Designing a nanobody against a putative flavoprotein

How can a binder cover nonpolar side chains on a protein surface without stranding the charges among them? That was the problem posed by a largely helical site on a putative flavoprotein from Alphaproteobacteria, where alanines, valines and leucines lay among acidic and basic residues. Every structure and outcome here was computed, and none was measured.

The target sequence was: MTEPKILVLAGSIRTGSYNAKLAALAVKELALADVHVTHVSLADYPMPLYDGDLEAASGPPETAKKLARMIGLHQGVFIASPEYNASVTPLLKNTVDWVSRVREEGAPPLAAYKGRVFALGAASPGTLGGYRSLMALRQVLELGCGATVLPEQVAVREAATAFDDAGGLADARTAATLRTVLARLVEAAHAFA

The starting nanobody was: EVQLLESGGGEVQPGGSLRLSCAASGFSLRYFAMSWYRQAPGKQREWVSVIEFFGDTEYAESVKGRFTISRDNAKNTLYLQMSSLRAEDTAVYYCARRRLDRGLRPVDSWGQGTLVTVKP

Modelled complex:
């Protein structure tokens, strides 16, 4: 039986991002549960805006190849997705798009998305908690990239006051929902391991 | 192959205690919600307790305060500590692996059961 590895990332790199806080909390919860977790920042994987002419001339950026390989080492991925204009951020969408173009020798198309499981969360100062970004991201990952995305998700509403001084979630129900999402992700990732 | 093997059942006097064990093989039980169920003669199988991945526990009202679910991840074993046993606790006790499915926790694997008899 192989121990599952979980990758965690946020779809934002700005300082003080609520989704960076959500990602960090997910990492903490998984680490305290003795799960192998890798926390990446998209700041370490800068990519130009996707451009078909750029891809034709030079292929995917090296950072997209590195991120695709990193994803490929993990059986589960948790994405904390900010909501921008009722959708995913340009940063996250561009990252997903470039990674979807990576073709490693011997690997099938979309290898970074297939063969592993994704779980989604969002944090937003609004009353919907970023729910609409989750709907959009689910479509991108499942329909566009062929990923398996778990139906369990967490939307942290009123994020400006949702995180306590230790970085945890103040509302017990929301904290329980996050723990349920992470537990399901580990269970599913174990099956892929 | 997934297997769950219960042990520790037997006869006990009212007010007594027993500890049930469930040895899991073919999977690592730490990654699953694990449950105990029981079935008294002539009755439907009923849920008793669950321990979740993060260690949170829940109990049926009829056993709350008397039964404690726990696990030893290193031994891949689930436990049910039963105390203050009553005649109505007489049943075959089953270890069960549960899966999360849209907030539901259906059982996807059962043990064969161990009989607990509380003498009248």
């Amino acid at each position: 039986m192989t121990e599952p590895k979980i990758l965690v990332l946020a779809g934002s790199i700005r300082t003080g991002s609520y989704n960076a806080k959500l990602a960090a909390l997910a990492v903490k919860e998984l680490a305290l549960a003795d799960v192998h977790v890798t926390h990446v920042s998209l700041a370490d994987y800068p990519m130009p805006l996707y451009d078909g002419d750029l891809e034709a001339a030079s292929g995917p950026p090296e950072t997209a190849k590195k991120l695709a390989r990193m994803i490929g080492l993990h059986q589960g991925v948790f994405i904390a997705s900010p909501e921008y204009n009722a959708s995913v951020t340009p940063l996250l969408k561009n990252t997903v798009d470039w990674v979807s173009r990576v073709r490693e020798e011997g690997a099938p198309p979309l290898a970074a998305y297939k063969g592993r499981v994704f779980a989604l969360g969002a944090a937003s100062p609004g009353t919907l908690g970023g729910y609409r970004s989750l709907m959009a991201l689910r479509q991108v990952l499942e329909l566009g990239c062929g990923a398996t995305v778990l139906p369990e998700q967490v939307a942290v509403r009123e994020a400006a006051t949702a995180f306590d001084d230790a970085g945890g979630l103040a509302d017990a129900r929301t904290a329980a929902t996050l723990r349920t999402v992470l537990a399901r992700l580990v269970e599913a990732a174990h099956a892929f391991a | 192959e997934v297997q769950l093997l219960e042990s520790g059942g037997g006869e006990v006097q009212p007010g007594g205690s027993l500890r049930l064990s469930c040895a899991a093989s073919g999977f690592s039980l730490r990654y699953f919600a694990m449950s105990w169920y029981r079935q008294a003669p002539g009755k439907q199988r009923e849920w008793v307790s669950v321990i979740e991945f993060f260690g949170d526990t829940e109990y049926a009202e009829s056993v709350k305060g008397r039964f404690t679910i726990s696990r030893d991840n290193a031994k891949n074993t689930l436990y049910l500590q039963m105390s203050s046993l009553r005649a109505e606790d007489t049943a075959v006790y089953y270890c069960a692996r549960r899966r999360l499915d849209r907030g539901l926790r259906p059982v996807d694997s059962w043990g064969q059961g161990t009989l607990v008899t509380v003498k009248p």

Residues were numbered sequentially along each chain, with no antibody scheme. Each variant was made from, and compared with, the best design so far, called the parent. The starting nanobody had no reliable placement on the target.

The first variant combined F32Q in CDR1 with F54I in CDR2 and was disfavored by the calculation. Two aromatic rings went together, and with neither design convincingly docked, the cost could not be assigned.

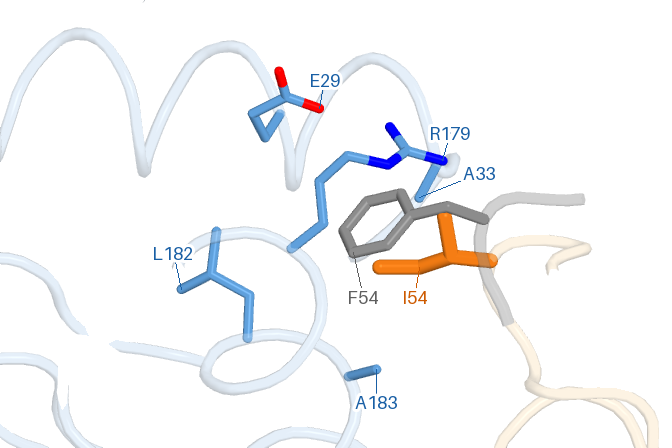
F54I near target Glu29, Ala33 and Leu182, with the old side chain gray, the new one orange and target residues blue. Dashes in these pictures mark polar contacts in a single prediction; some don't hold up in repeat predictions, and the text doesn't count them.

F53V, in CDR2, was expected to hurt. It exchanged a ring for a small branched side chain, and the placement stayed uncertain.

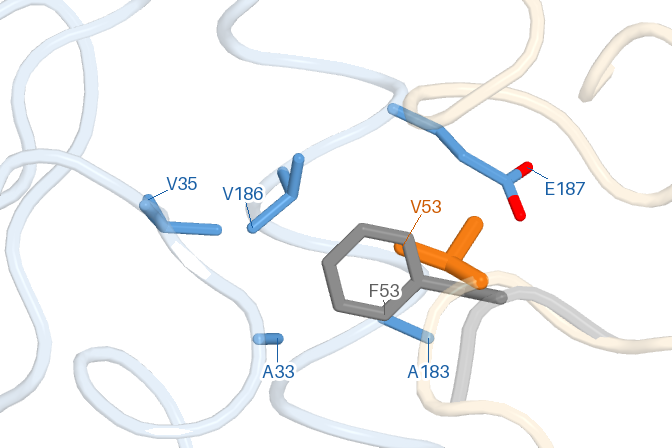
F53V beside target Ala33, Val35 and Val186.

F54R was also disfavored. Introducing a positive charge produced no dependable interface to interpret.

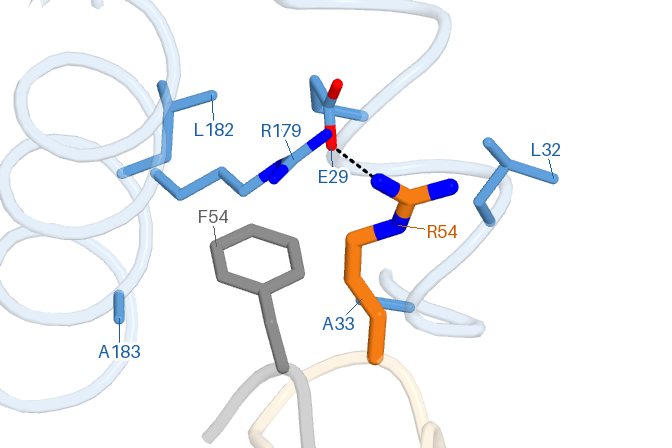
F54R with target Glu29, Arg179 and Leu182.

R30H in CDR1 with R105T in CDR3 was expected to hurt. The binder lost two arginines, but no trustworthy contacts showed which mattered.

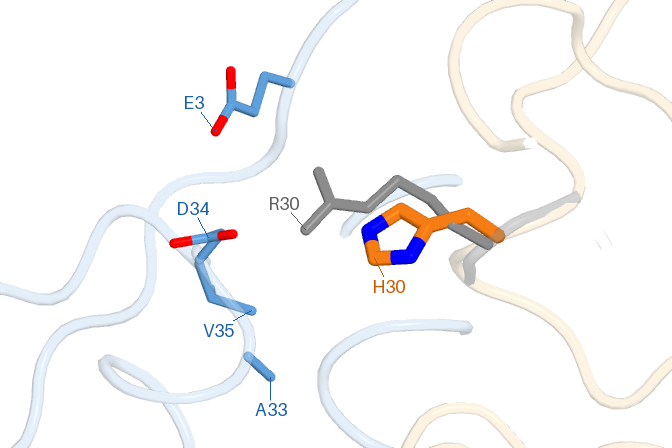
R30H near target Glu3, Asp34 and Val35.

The calculation disfavored F53D. A carboxylate in place of the ring left the docking unresolved, and the starting design remained the parent.

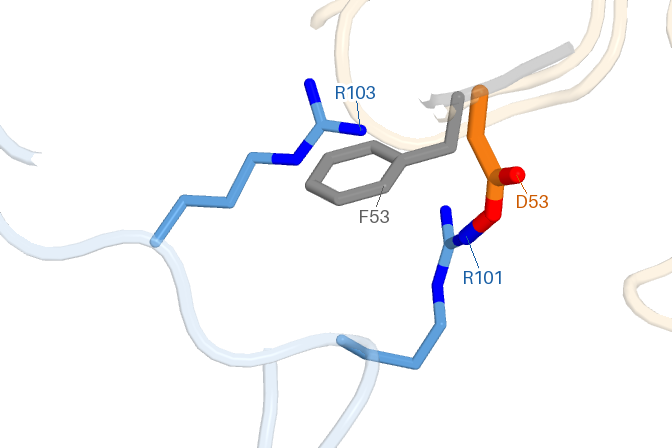
F53D near target Arg101 and Arg103, with the old binder overlaid on the new pose.

L100F, in CDR3, was favored and became the parent. The binder now had a defined position, with the backbone of its Phe100 hydrogen-bonded to target Glu187. Leucine has the same backbone, so the ring may have helped indirectly, perhaps by shaping the loop.

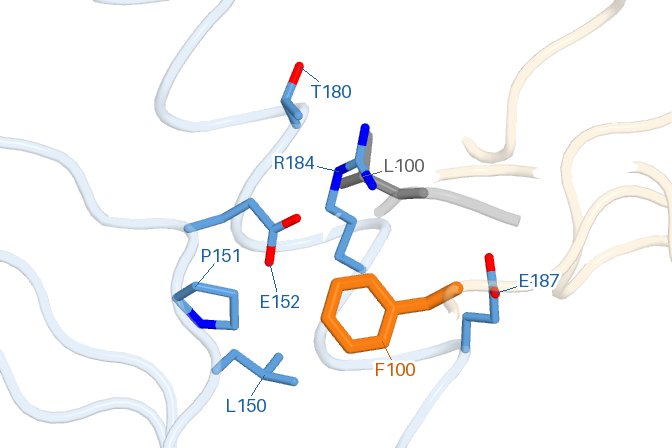
L100F with target Leu150, Arg184 and Glu187.

F27R with F53Y was strongly disfavored. In the parent, binder Phe27 only grazed target Met1 and His190, whereas Phe53 rested against target Ala33, Val35, Ala183 and Val186. The variant could no longer be placed reliably. A hydroxyl may have suited that nonpolar patch poorly, though the new CDR1 charge could also have been responsible.

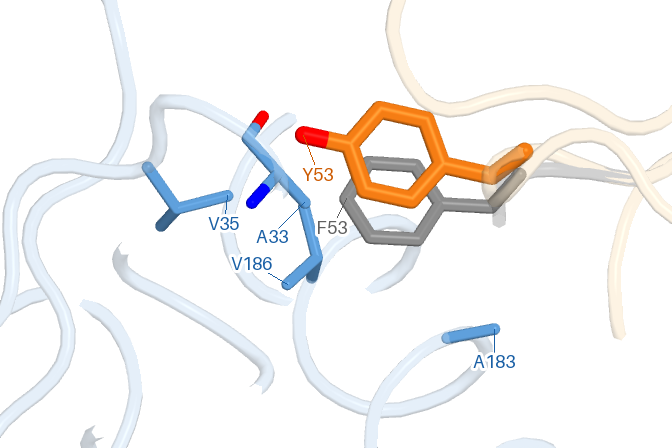
F53Y overlaid on the earlier pose, beside target Ala33, Val35, Ala183 and Val186.

F54M with F100M was expected to hurt badly. Binder Phe54 had lain against target Glu29, Ala33, Arg179, Leu182 and Ala183, and Phe100 had supplied the backbone bond to Glu187. With both rings gone, the docking became uncertain. Methionine is nonpolar too, which suggested that shape or rigidity mattered at one or both positions.

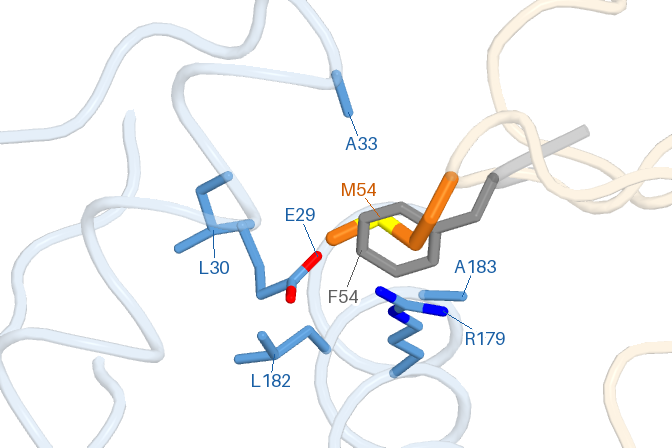
F54M among target Leu30, Ala33, Arg179 and Leu182.

F53V, now on the Phe100 parent, was again disfavored. No dependable placement remained, perhaps because valine could not span the nonpolar patch that the ring had covered.

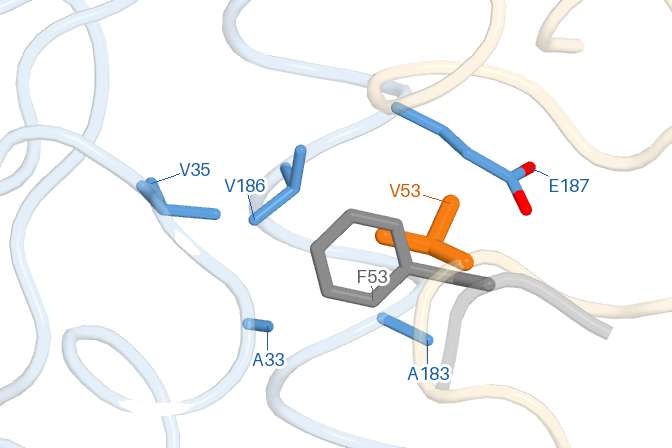
F53V with target Val35, Ala183 and Val186.

F53V together with D108Y was strongly favored, and both replacements were carried forward. The binder shifted, setting Val53 against target Ala183 and Glu187. Binder Tyr31 left target Pro4 for Val35 and took over from binder Arg30 a hydrogen bond to the backbone of target Asp34. Binder Glu52 gained a salt bridge to target Arg184, while binder Phe32 lost contact with target Glu187.

Since F53V alone had been disfavored on this parent, adding D108Y made the difference, at least alongside valine. Yet neither aspartate nor tyrosine at that CDR3 position touched the target consistently, so direct contacts did not explain its effect.

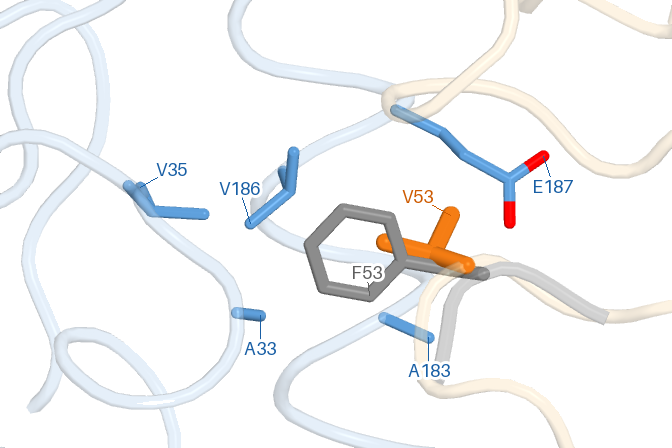
F53V near target Ala183, Val186 and Glu187.

F54R on this parent was strongly disfavored. Binder Phe54 had nestled against target Leu30, Ala33, Arg179 and Leu182, with a backbone hydrogen bond to Arg179. The variant lost its defined position, plausibly because arginine brought a charge to a largely nonpolar spot beside another arginine.

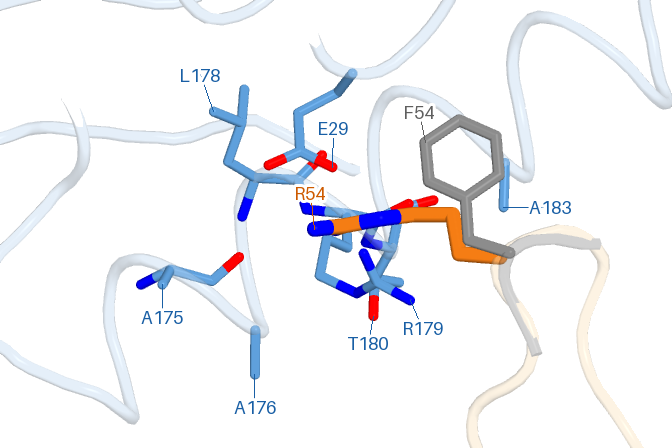
F54R overlaid on the earlier pose, near target Glu29, Arg179 and Ala183.

Y31T, in CDR1, was expected to help and was kept. Tyrosine had touched target Glu3, Val35, Val186 and His190, hydrogen-bonding to Glu3 and the Asp34 backbone. Threonine retained the Val186 contact and bonded to His190 through both backbone and side chain. Binder Arg30 meanwhile settled against target Asp34 and recovered its bond to that backbone. The smaller residue apparently held a hydroxyl near the histidine while leaving its neighbor room.

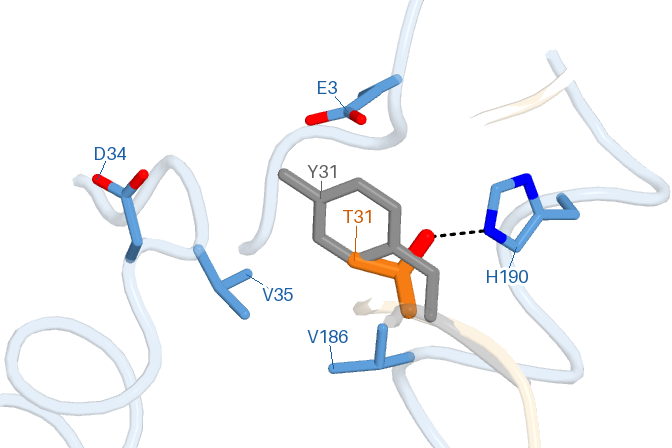
Y31T with target Glu3, Asp34, Val186 and His190.

The calculation strongly disfavored F100K. In this parent, binder Phe100 lay against target Arg184, Glu187 and Ala188. Lysine kept only the packing against Glu187 and put its positive charge near Arg184, so repulsion and lost coverage probably both contributed. Binder Ala33 also lost its backbone bond to target Glu187, and binder Val53 traded contact with Glu187 for Val186.

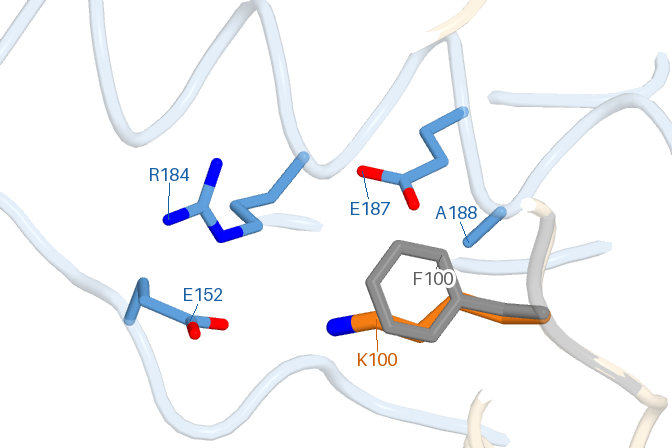
F100K beside target Arg184, Glu187 and Ala188.

F54Y was expected to hurt. Tyrosine kept most of the ring's contacts and added a hydrogen bond to the backbone of target Glu29, while binder Arg30 gained a salt bridge to target Asp34. However, the ring no longer touched target Leu30, and binder Asp56 lost its salt bridge to target Arg179. The new polar contacts apparently did not repay those losses.

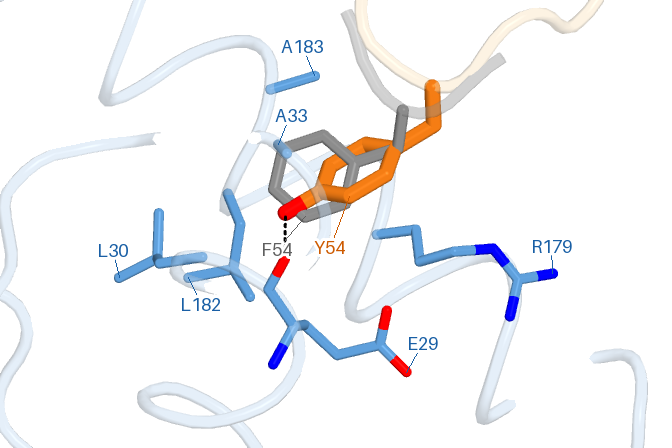
F54Y among target Glu29, Leu30, Arg179 and Leu182.

E52Y with V53K was heavily disfavored. Binder Glu52 had by then been sitting near the like charge of target Glu187, with Val53 against Ala183 and Glu187. Despite removing that acid, the variant had no credible placement. Either larger side chain might have crowded the helix.

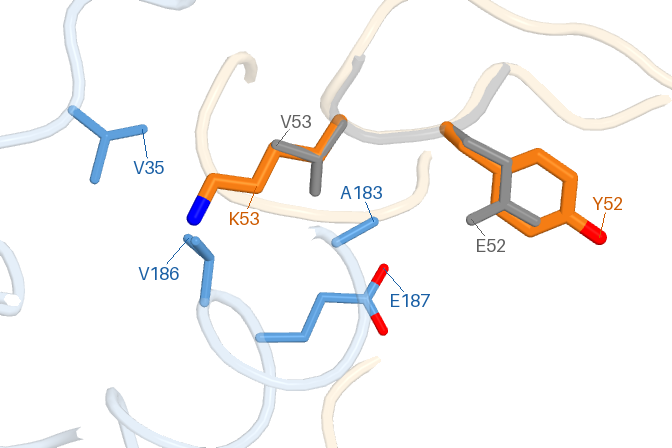
E52Y and V53K overlaid on the earlier pose, near target Ala183, Val186 and Glu187.

F54R with D56R was expected to hurt greatly. It removed the binder's well-packed ring and reversed the charge that had paired with target Arg179. The docking became unreliable, as might follow from bringing two arginines toward a third.

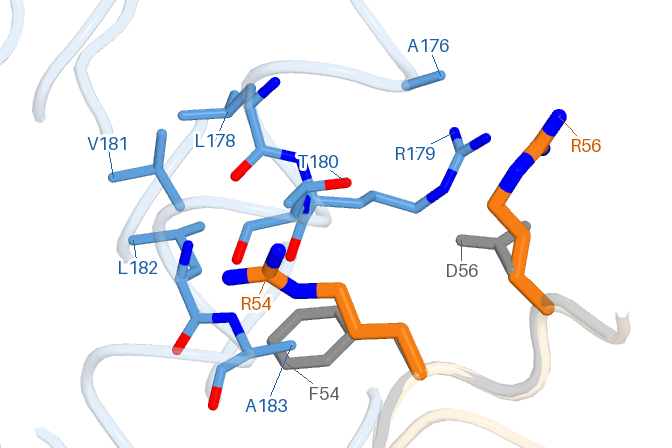
F54R and D56R overlaid on the earlier pose, beside target Arg179, Leu182 and Ala183.

T31L with R102W was strongly disfavored. Leucine touched target Glu3, Val186 and His190 but lacked threonine's hydrogen bonds. Binder Arg102 had rested on target Ala191 and Phe192 and bonded to the Ala191 backbone, whereas tryptophan only brushed them. A new salt bridge from binder Arg30 to target Asp34 evidently did not compensate, although the two replacements' costs could not be separated.

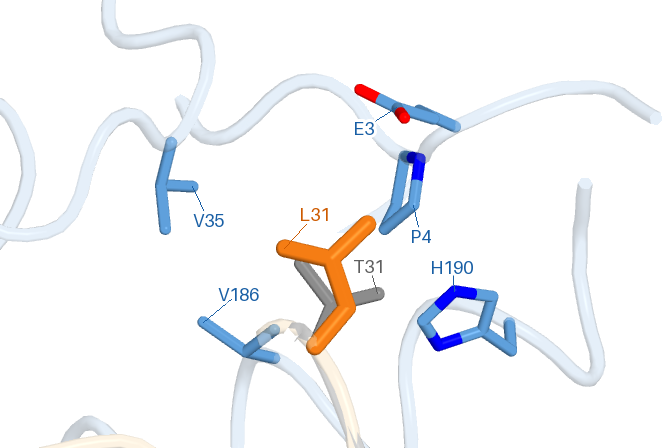
T31L with target Glu3, Val186 and His190.

D101G was expected to hurt severely. Binder Asp101 had made only glancing contact with target Ala191, so the contacts did not explain why the variant lost its placement. Glycine may have loosened CDR3 between Phe100 and Arg102.

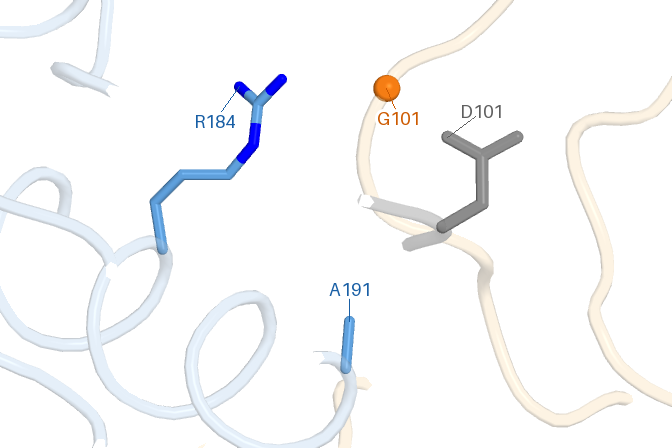
D101G overlaid on the earlier pose, near target Arg184 and Ala191.

The best design overall carried Y31T, F53V, L100F and D108Y. The calculation strongly favored it over the start and predicted its interface with confidence.

Its sequence was: EVQLLESGGGEVQPGGSLRLSCAASGFSLRTFAMSWYRQAPGKQREWVSVIEVFGDTEYAESVKGRFTISRDNAKNTLYLQMSSLRAEDTAVYYCARRRFDRGLRPVYSWGQGTLVTVKP

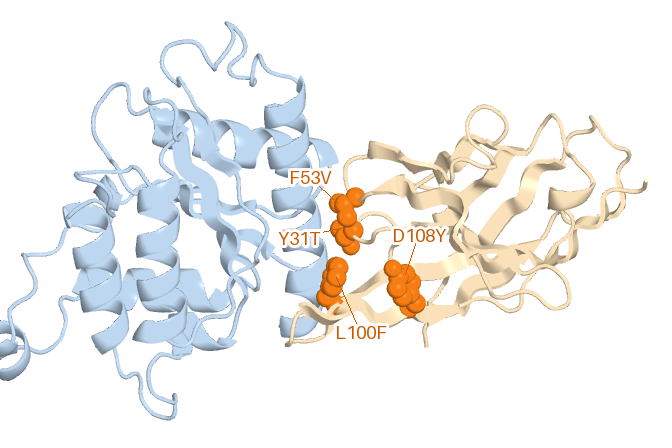
The final complex, with the target pale blue, the binder pale orange and side chains that differ from the start as orange spheres.

So what did this target want? The predictions favored phenylalanine at binder position 54, against target Leu30, Ala33 and Leu182, and at position 100, across target Arg184, Glu187 and Ala188. They favored a small hydrogen-bonding threonine at binder position 31, facing target His190. Valine at position 53 was favored only in company with Tyr108.

Polar contacts completed the modelled interface, though none of the following was tested alone. Binder Arg30, Asp56 and Arg98 formed salt bridges with target Glu3, Arg179 and Glu187, respectively, and binder Arg102 bonded to the target Ala191 backbone.

The predictions argued against positive charge at binder positions 54 and 100, each beside a target arginine, against even an added hydroxyl on Phe54, and against glycine at position 101, however little that position touched the target.